The target is a type II toxin-antitoxin system RelE/ParE family toxin from Dyadobacter.

Target sequence: MSYEIKWTPLAKDNYSETVSYIYDTWGEVSAEKFTDDLEASLKNRERFHFLGKPYALLPSVRELVLGKHQSLFYTVFENSVLILNLIDSRRKV

Starting nanobody, numbered sequentially along the chain: QVQLQESGGGLVQAGGSLRLSCAVSGSIFSDALVGWYRQAPGKQREFVASIYEDEYTQYRDSVKGRFTISRDNAKNTVYLQMNSLKPEDTAVYYCNAFIFSRGSYGSLRPYWGQGTQVTVSS

Predicted starting complex, target first:
């Protein structure tokens, strides 16, 4: 059985903005590491199905912390995972 | 502004059917995760079903096979068809839309409707 990863348009846009910010601030090597680490996390199906924590405001949504500054918000359907958003916490209070 | 309006609740006998509607006003309906939650008196609000686009659906185990969530993009409306209703399905049913803002400062808050009462008598 295989699961599909689907991204909302907003999540794709925010991902692109995050990668661009990292590239502009810390260069290509840092940007590639971020994208490689994210892709590795996305391949770990157990992280999506069991390790992400329920989001307090909407328990059907889960939050997966990707690193020091980024969180991935997603929900799990029977045969797919929907990435709802990618958030960078350095821009939050 | 995003507003949600539920309708279709009421009193029904066990074994009966109801269809709830959630009309979503606003320009971002197509990007939203829309779902139904329910809350019985003295109990925690619980997930019932959710839909993204017209094919990504999820259901609470206790309603699988009895409830069907669907959407009509022309009307910006999500439906919950509830068949084979049981007294334990009695609750206020809330529609919600989970819609993200762009950028790193995006707000992560769901929008909720007012709720519609569903009462299933034995």

Every structure and every change in binding here comes from computation, not measurement.

What do p.Leu33Ser and p.Phe100Asp do to binding? They are predicted to impair it. The binder's Leu33 in CDR1 and Phe100 in CDR3 both rest on target Leu84, and Phe100 also meets target Leu10, Phe73 and Asn85. The mutant cannot be placed reliably, but small polar side chains probably suit this greasy patch poorly.

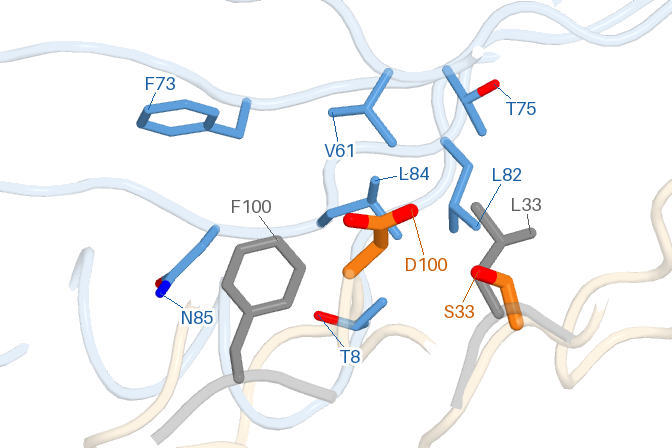
p.Phe100Asp and p.Leu33Ser laid onto the earlier pose near target Phe73, Thr75 and Leu84, with old side chains gray, new ones orange and target residues blue. Each close-up shows one of several predicted models, with close polar atoms joined by dashes; the text counts only contacts that most of the models share.

How does a design with p.Ser50Phe, p.Thr57Trp, p.Arg102His and p.Pro110Met compare with the start? Its predicted affinity falls short. Binder Arg102 forms salt bridges with target Asp13 and Glu17, which a mostly neutral histidine is unlikely to keep. The other mutations add bulk where the binder only grazes the target. With no dependable pose, the cause stays open.

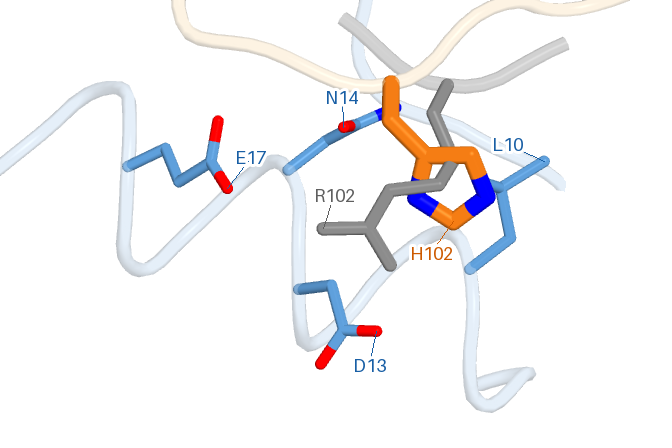
p.Arg102His beside target Leu10, Asp13, Asn14 and Glu17.

Does the binder attach better after p.Tyr56Ala, p.Arg102Gly, p.Gly103Tyr and p.Leu108Tyr? No, it is expected to attach less well. The mutations remove binder Tyr56's ring from target Lys6 and Phe77, strip Arg102's charge, and enlarge both Gly103, near target Asn14, and Leu108, which nestles against target Tyr55, Phe73 and Ile87. Lost contact and crowding are both plausible, though the new arrangement is uncertain.

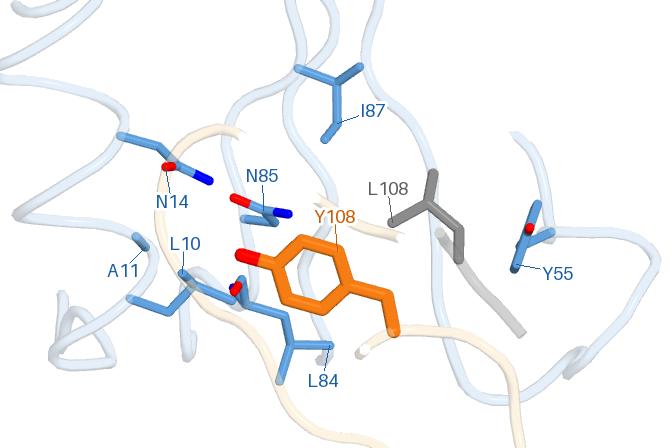
p.Leu108Tyr laid onto the earlier pose near target Tyr55, Leu84 and Ile87.

How does predicted affinity change with p.Phe98Tyr, p.Phe100Tyr and p.Arg102Leu? It falls, so the start remains the best design so far. Binder Phe98 lies against target Leu58, Val61 and Leu84, and Phe100 has similarly oily surroundings. Burying hydroxyls there may be costly, and leucine cannot form Arg102's salt bridges, but no trustworthy pose confirms either explanation.

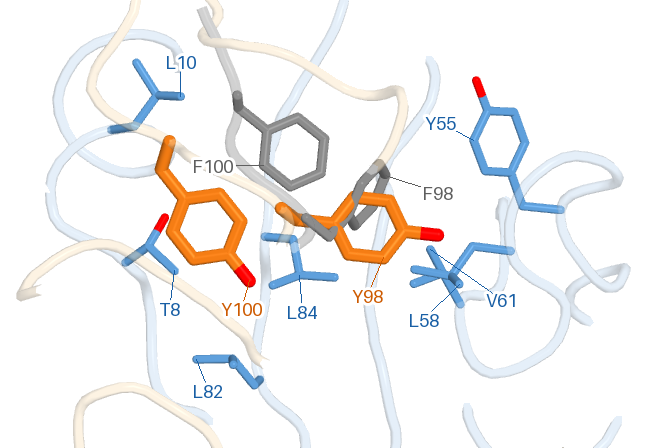
p.Phe100Tyr and p.Phe98Tyr laid onto the earlier pose near target Leu10, Leu58, Val61 and Leu84.

What do p.Ser50Asp and p.Thr57Gly do to binding? They have little predicted effect and are not kept. In CDR2, Asp50 gains a hydrogen bond to target Ser60, while position 57 still only brushes target Phe77. Binder Gln58 loses its bond to the backbone of target Val76, perhaps cancelling the gain.

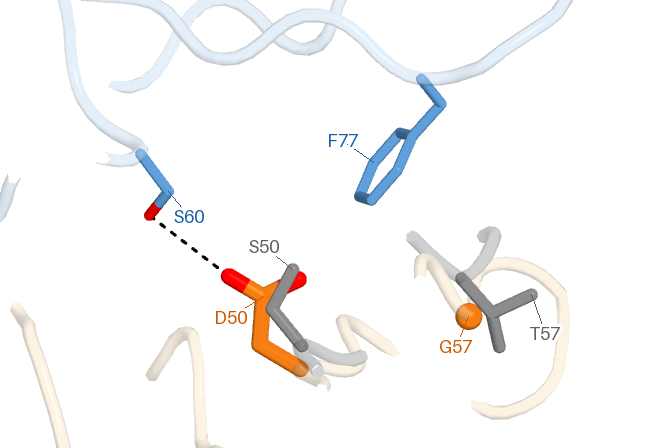
p.Ser50Asp and p.Thr57Gly with target Ser60 and Phe77.

How does a design with p.Asp54Glu, p.Gln58Leu, p.Phe100Pro and p.Arg102Lys compare with the start? It outperforms it in predicted affinity, and all four mutations carry forward. Binder Leu58 gives up glutamine's hydrogen bond but stays on target Phe77, a natural partner for leucine. Pro100 sits against target Thr8 and Leu10, Lys102 lacks arginine's salt bridges, and position 54 still makes no lasting contact. The contacts alone do not explain the gain, though proline may usefully stiffen CDR3.

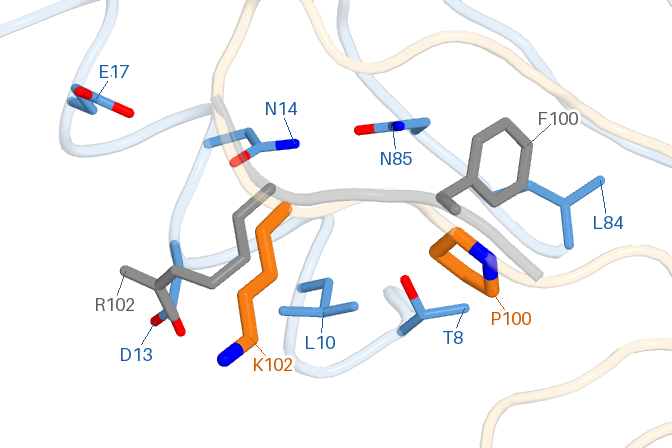
p.Phe100Pro and p.Arg102Lys near target Thr8, Leu10, Asp13 and Glu17.

Does the binder attach better after p.Phe98Val, p.Gly103Asp and p.Ser104Pro? Yes, it is predicted to, and this becomes the best design so far. Val98 keeps target Leu58 but no longer reaches target Tyr55 or Leu84, and Asp103 loses glycine's backbone bond to target Asn14. Pro104 trades a hydrogen bond with target Arg91 for nonpolar contact with target Val93. Binder Pro100 now meets target Asn85, and Ser107 meets target Phe73, suggesting that the loop settles into a better fit.

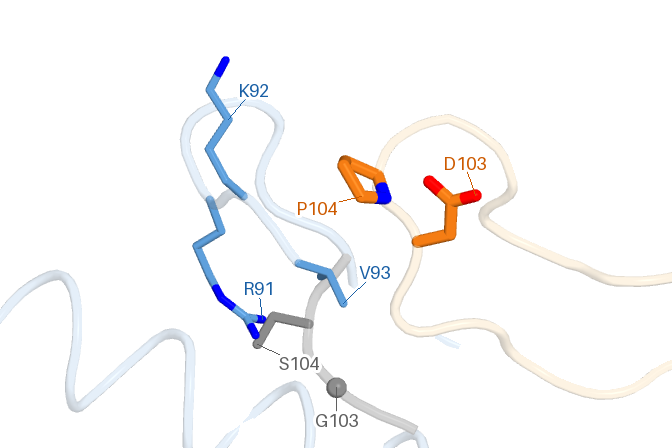
p.Ser104Pro and p.Gly103Asp near target Arg91, Lys92 and Val93, with the old binder laid onto the new pose.

How does predicted affinity change with p.Tyr105Arg and p.Pro110Ile? It rises, and both mutations stay. Binder Tyr105 has no stable partner by this stage, whereas Arg105 leans on target Ser89. Ile110 keeps proline's contact with target Leu58 and adds target Tyr55, so its branched hydrocarbon may cover that patch more fully.

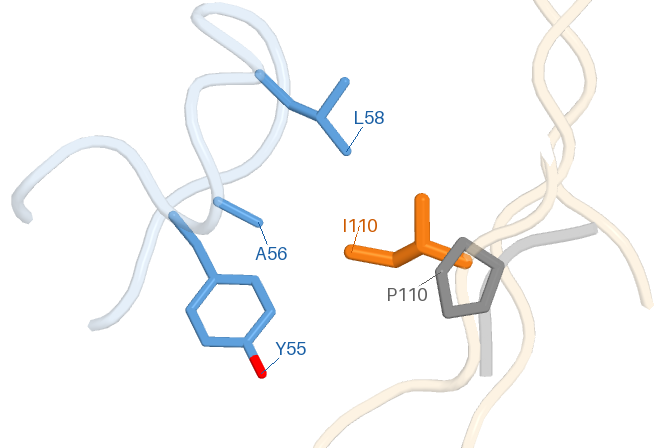
p.Pro110Ile beside target Tyr55, Ala56 and Leu58.

What do p.Tyr56Leu, p.Ser101Thr and p.Ser107Gly do to binding? They improve it in the prediction, and all are retained. Leu56 holds on to target Lys6 and Phe77 while releasing Glu4 and Ser80, and binder Glu55 replaces Glu53 as that lysine's salt bridge partner. Thr101 and Gly107 preserve backbone bonds to target Asn85, although glycine drops serine's contacts with target Tyr55 and Phe73. New backbone bonds join Thr101 to target Asn14 and Pro104 to target Asp88, so closer seating of CDR3 may explain the gain.

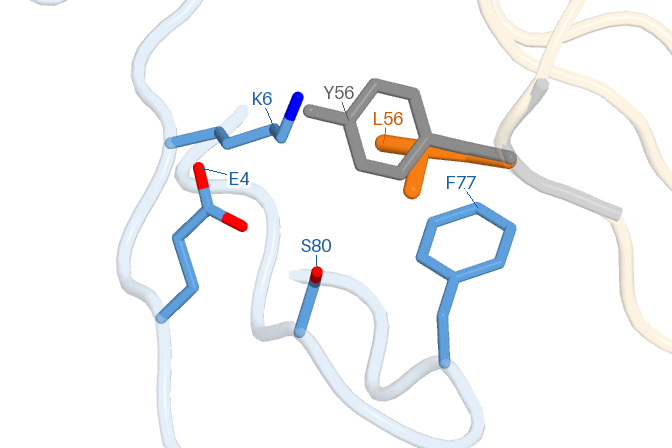
p.Tyr56Leu with target Glu4, Lys6, Phe77 and Ser80.

How does a design with p.Tyr52Phe, p.Asn96Ser, p.Pro104Glu and p.Ile110Glu compare with the best design so far? Its predicted affinity falls far short. Phe52 keeps tyrosine's contacts with target Thr8 and Leu82, and position 96 stays marginal. Glu104, however, loses the backbone bond to target Asp88 and the contacts with Arg91 and Val93, while Glu110 loses target Tyr55. The glutamates are the likeliest culprits, putting charge where nonpolar side chains fit.

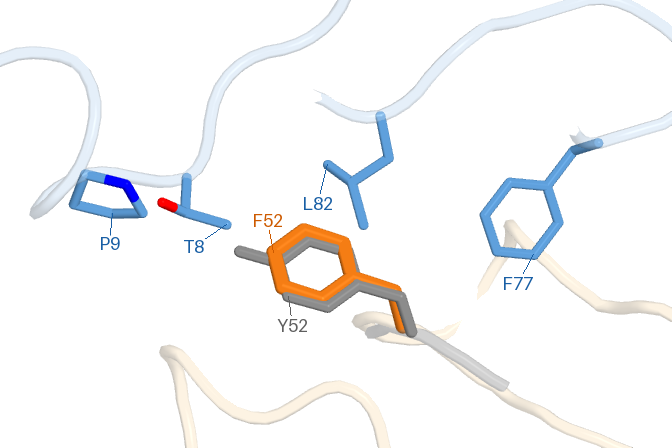
p.Tyr52Phe among target Thr8, Pro9, Phe77 and Leu82.

Does the binder attach better after p.Val34Leu, p.Glu53Gly and p.Thr57Lys? No, modelled binding is about as before, and the mutations are dropped. Binder positions 34 and 53 have no lasting target contact in either form, and Lys57 skims target Phe77 just as threonine does. Binder Glu55 loses its salt bridge to target Lys6 at no evident net cost.

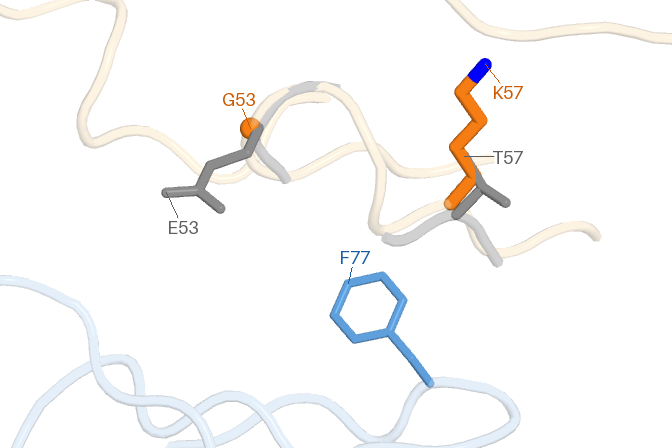
p.Thr57Lys and p.Glu53Gly with target Phe77.

How does predicted affinity change with p.Asp31Thr, p.Thr57Lys and p.Gly106Thr? It holds steady, so none is adopted. Binder Asp31 only grazes target Thr8 and Pro9, as Gly106 does target Ile87, and neither threonine finds a partner. With Lys57 also on the fringe, there is probably little to lose or gain.

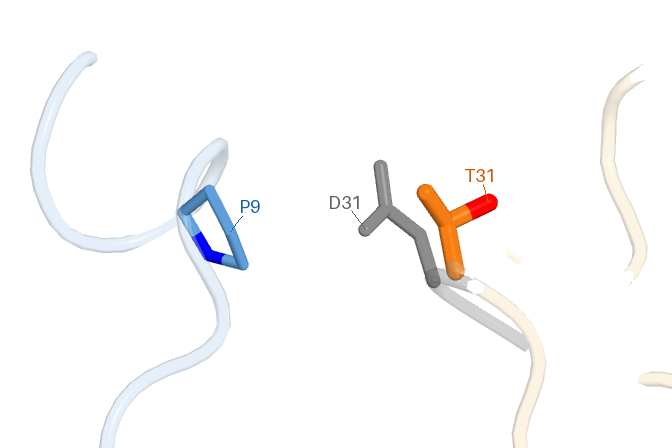
p.Asp31Thr near target Pro9.

What do p.Leu56Tyr, p.Thr57Ile, p.Pro100Phe and p.Lys102Arg do to binding? They are predicted to impair it severely. Tyr56 still covers target Lys6 and Phe77, Ile57 stays peripheral, and Arg102 even recovers its salt bridges to target Asp13 and Glu17. But Phe100 meets target Leu84 in place of Leu10, and CDR3 loses its backbone bonds to target Asn14 and Asp88. The remodelled loop may depend on Pro100 for its shape, though no design tests that mutation alone.

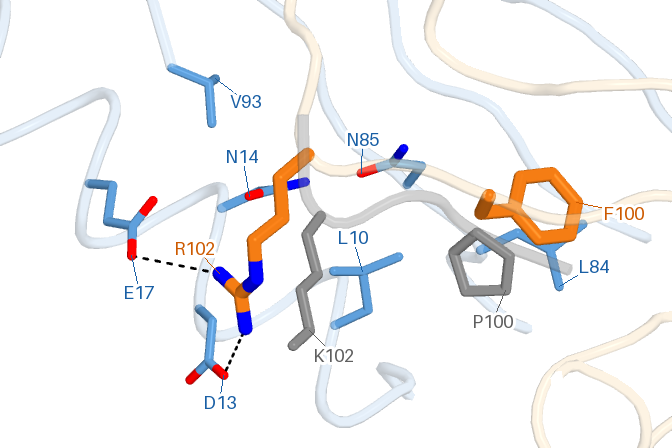
p.Pro100Phe and p.Lys102Arg near target Leu10, Asp13, Glu17 and Leu84.

How does a design with just p.Asp31Thr and p.Thr57Lys compare with the best design so far? It matches it closely in predicted affinity and does not replace it. Thr31 again loses a faint touch on target Thr8 and Pro9, and Lys57 hardly reaches target Phe77. A salt bridge appears between binder Lys102 and target Glu17 without clear benefit. The similar result with p.Gly106Thr included suggests that mutation is roughly neutral.

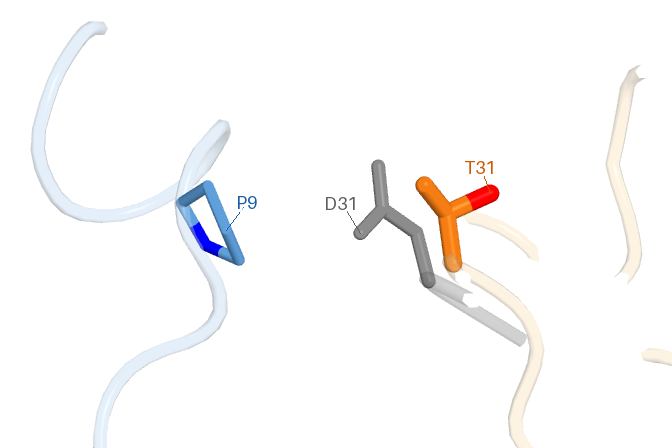
p.Asp31Thr shown with target Pro9.

Does the binder attach better after p.Asp31Thr, p.Thr57Lys and p.Ile99Arg? No, it is expected to attach about as before, and nothing carries forward. The first two mutations behave as they do without the third. Neither isoleucine nor arginine at binder position 99 steadily engages the target, which probably explains why a new charge is tolerated there.

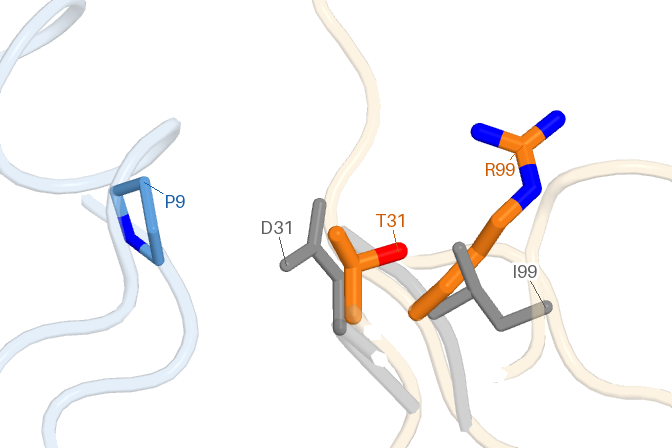
p.Asp31Thr and p.Ile99Arg with target Pro9.

How does predicted affinity change with p.Asp31Phe, p.Leu33Trp and p.Ile110Phe? It falls. Phe31 reaches target Pro9, Trp33 spreads beyond target Leu84 to Ser60, Val61, Thr75 and Leu82, and Phe110 keeps isoleucine's partners. Meanwhile, binder Tyr37, Phe47 and Val98 lose contact with target Pro59, Ser60 and Val61, respectively. The larger rings may prop that part of the interface apart.

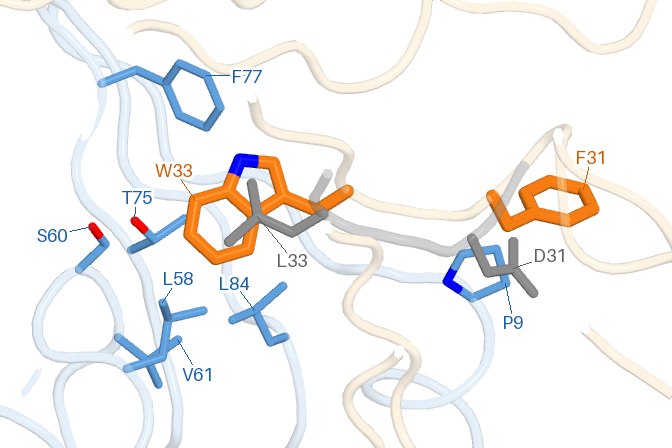
p.Leu33Trp and p.Asp31Phe near target Pro9, Ser60, Val61, Thr75 and Leu84.

The best design overall combines p.Asp54Glu, p.Tyr56Leu, p.Gln58Leu, p.Phe98Val, p.Phe100Pro, p.Ser101Thr, p.Arg102Lys, p.Gly103Asp, p.Ser104Pro, p.Tyr105Arg, p.Ser107Gly and p.Pro110Ile. It is predicted to bind far better than the start, with moderate confidence in its modelled interface.

Final sequence: QVQLQESGGGLVQAGGSLRLSCAVSGSIFSDALVGWYRQAPGKQREFVASIYEEELTLYRDSVKGRFTISRDNAKNTVYLQMNSLKPEDTAVYYCNAVIPTKDPRGGLRIYWGQGTQVTVSS

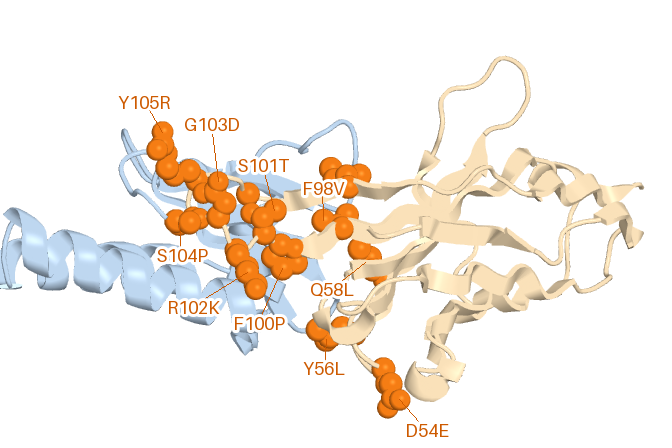
The whole final complex, with the target pale blue, the binder pale orange and side chains that differ from the start as orange spheres.

For this target, the predictions favor a CDR3 whose backbone can hydrogen bond to target Asn14, Asn85 and Asp88. The preferred loop has Pro100 against target Leu10 and Pro104 against target Arg91 and Val93, accompanied by Thr101, Arg105 and Gly107. These mutations arrive in groups, so the evidence supports the combination more than any single member.

Around that loop, they favor moderately sized hydrophobic side chains: binder Leu33 on target Leu84, Val98 on target Val61, Leu108 and Ile110 around target Tyr55, and binder Leu56 and Leu58 on target Phe77. Binder Tyr52 covers target Thr8 and Leu82, while the framework aromatics Tyr37, Phe47 and Trp112 hold the target loop from Leu58 to Ser60. Binder positions 57, 99 and 106 appear to allow some variation.

The predictions argue against combinations that put acidic residues at binder positions 100, 104 or 110, or larger rings at 33 and 108. Salt bridges to target Asp13 and Glu17 look optional, and not worth pursuing at the expense of CDR3's backbone fit.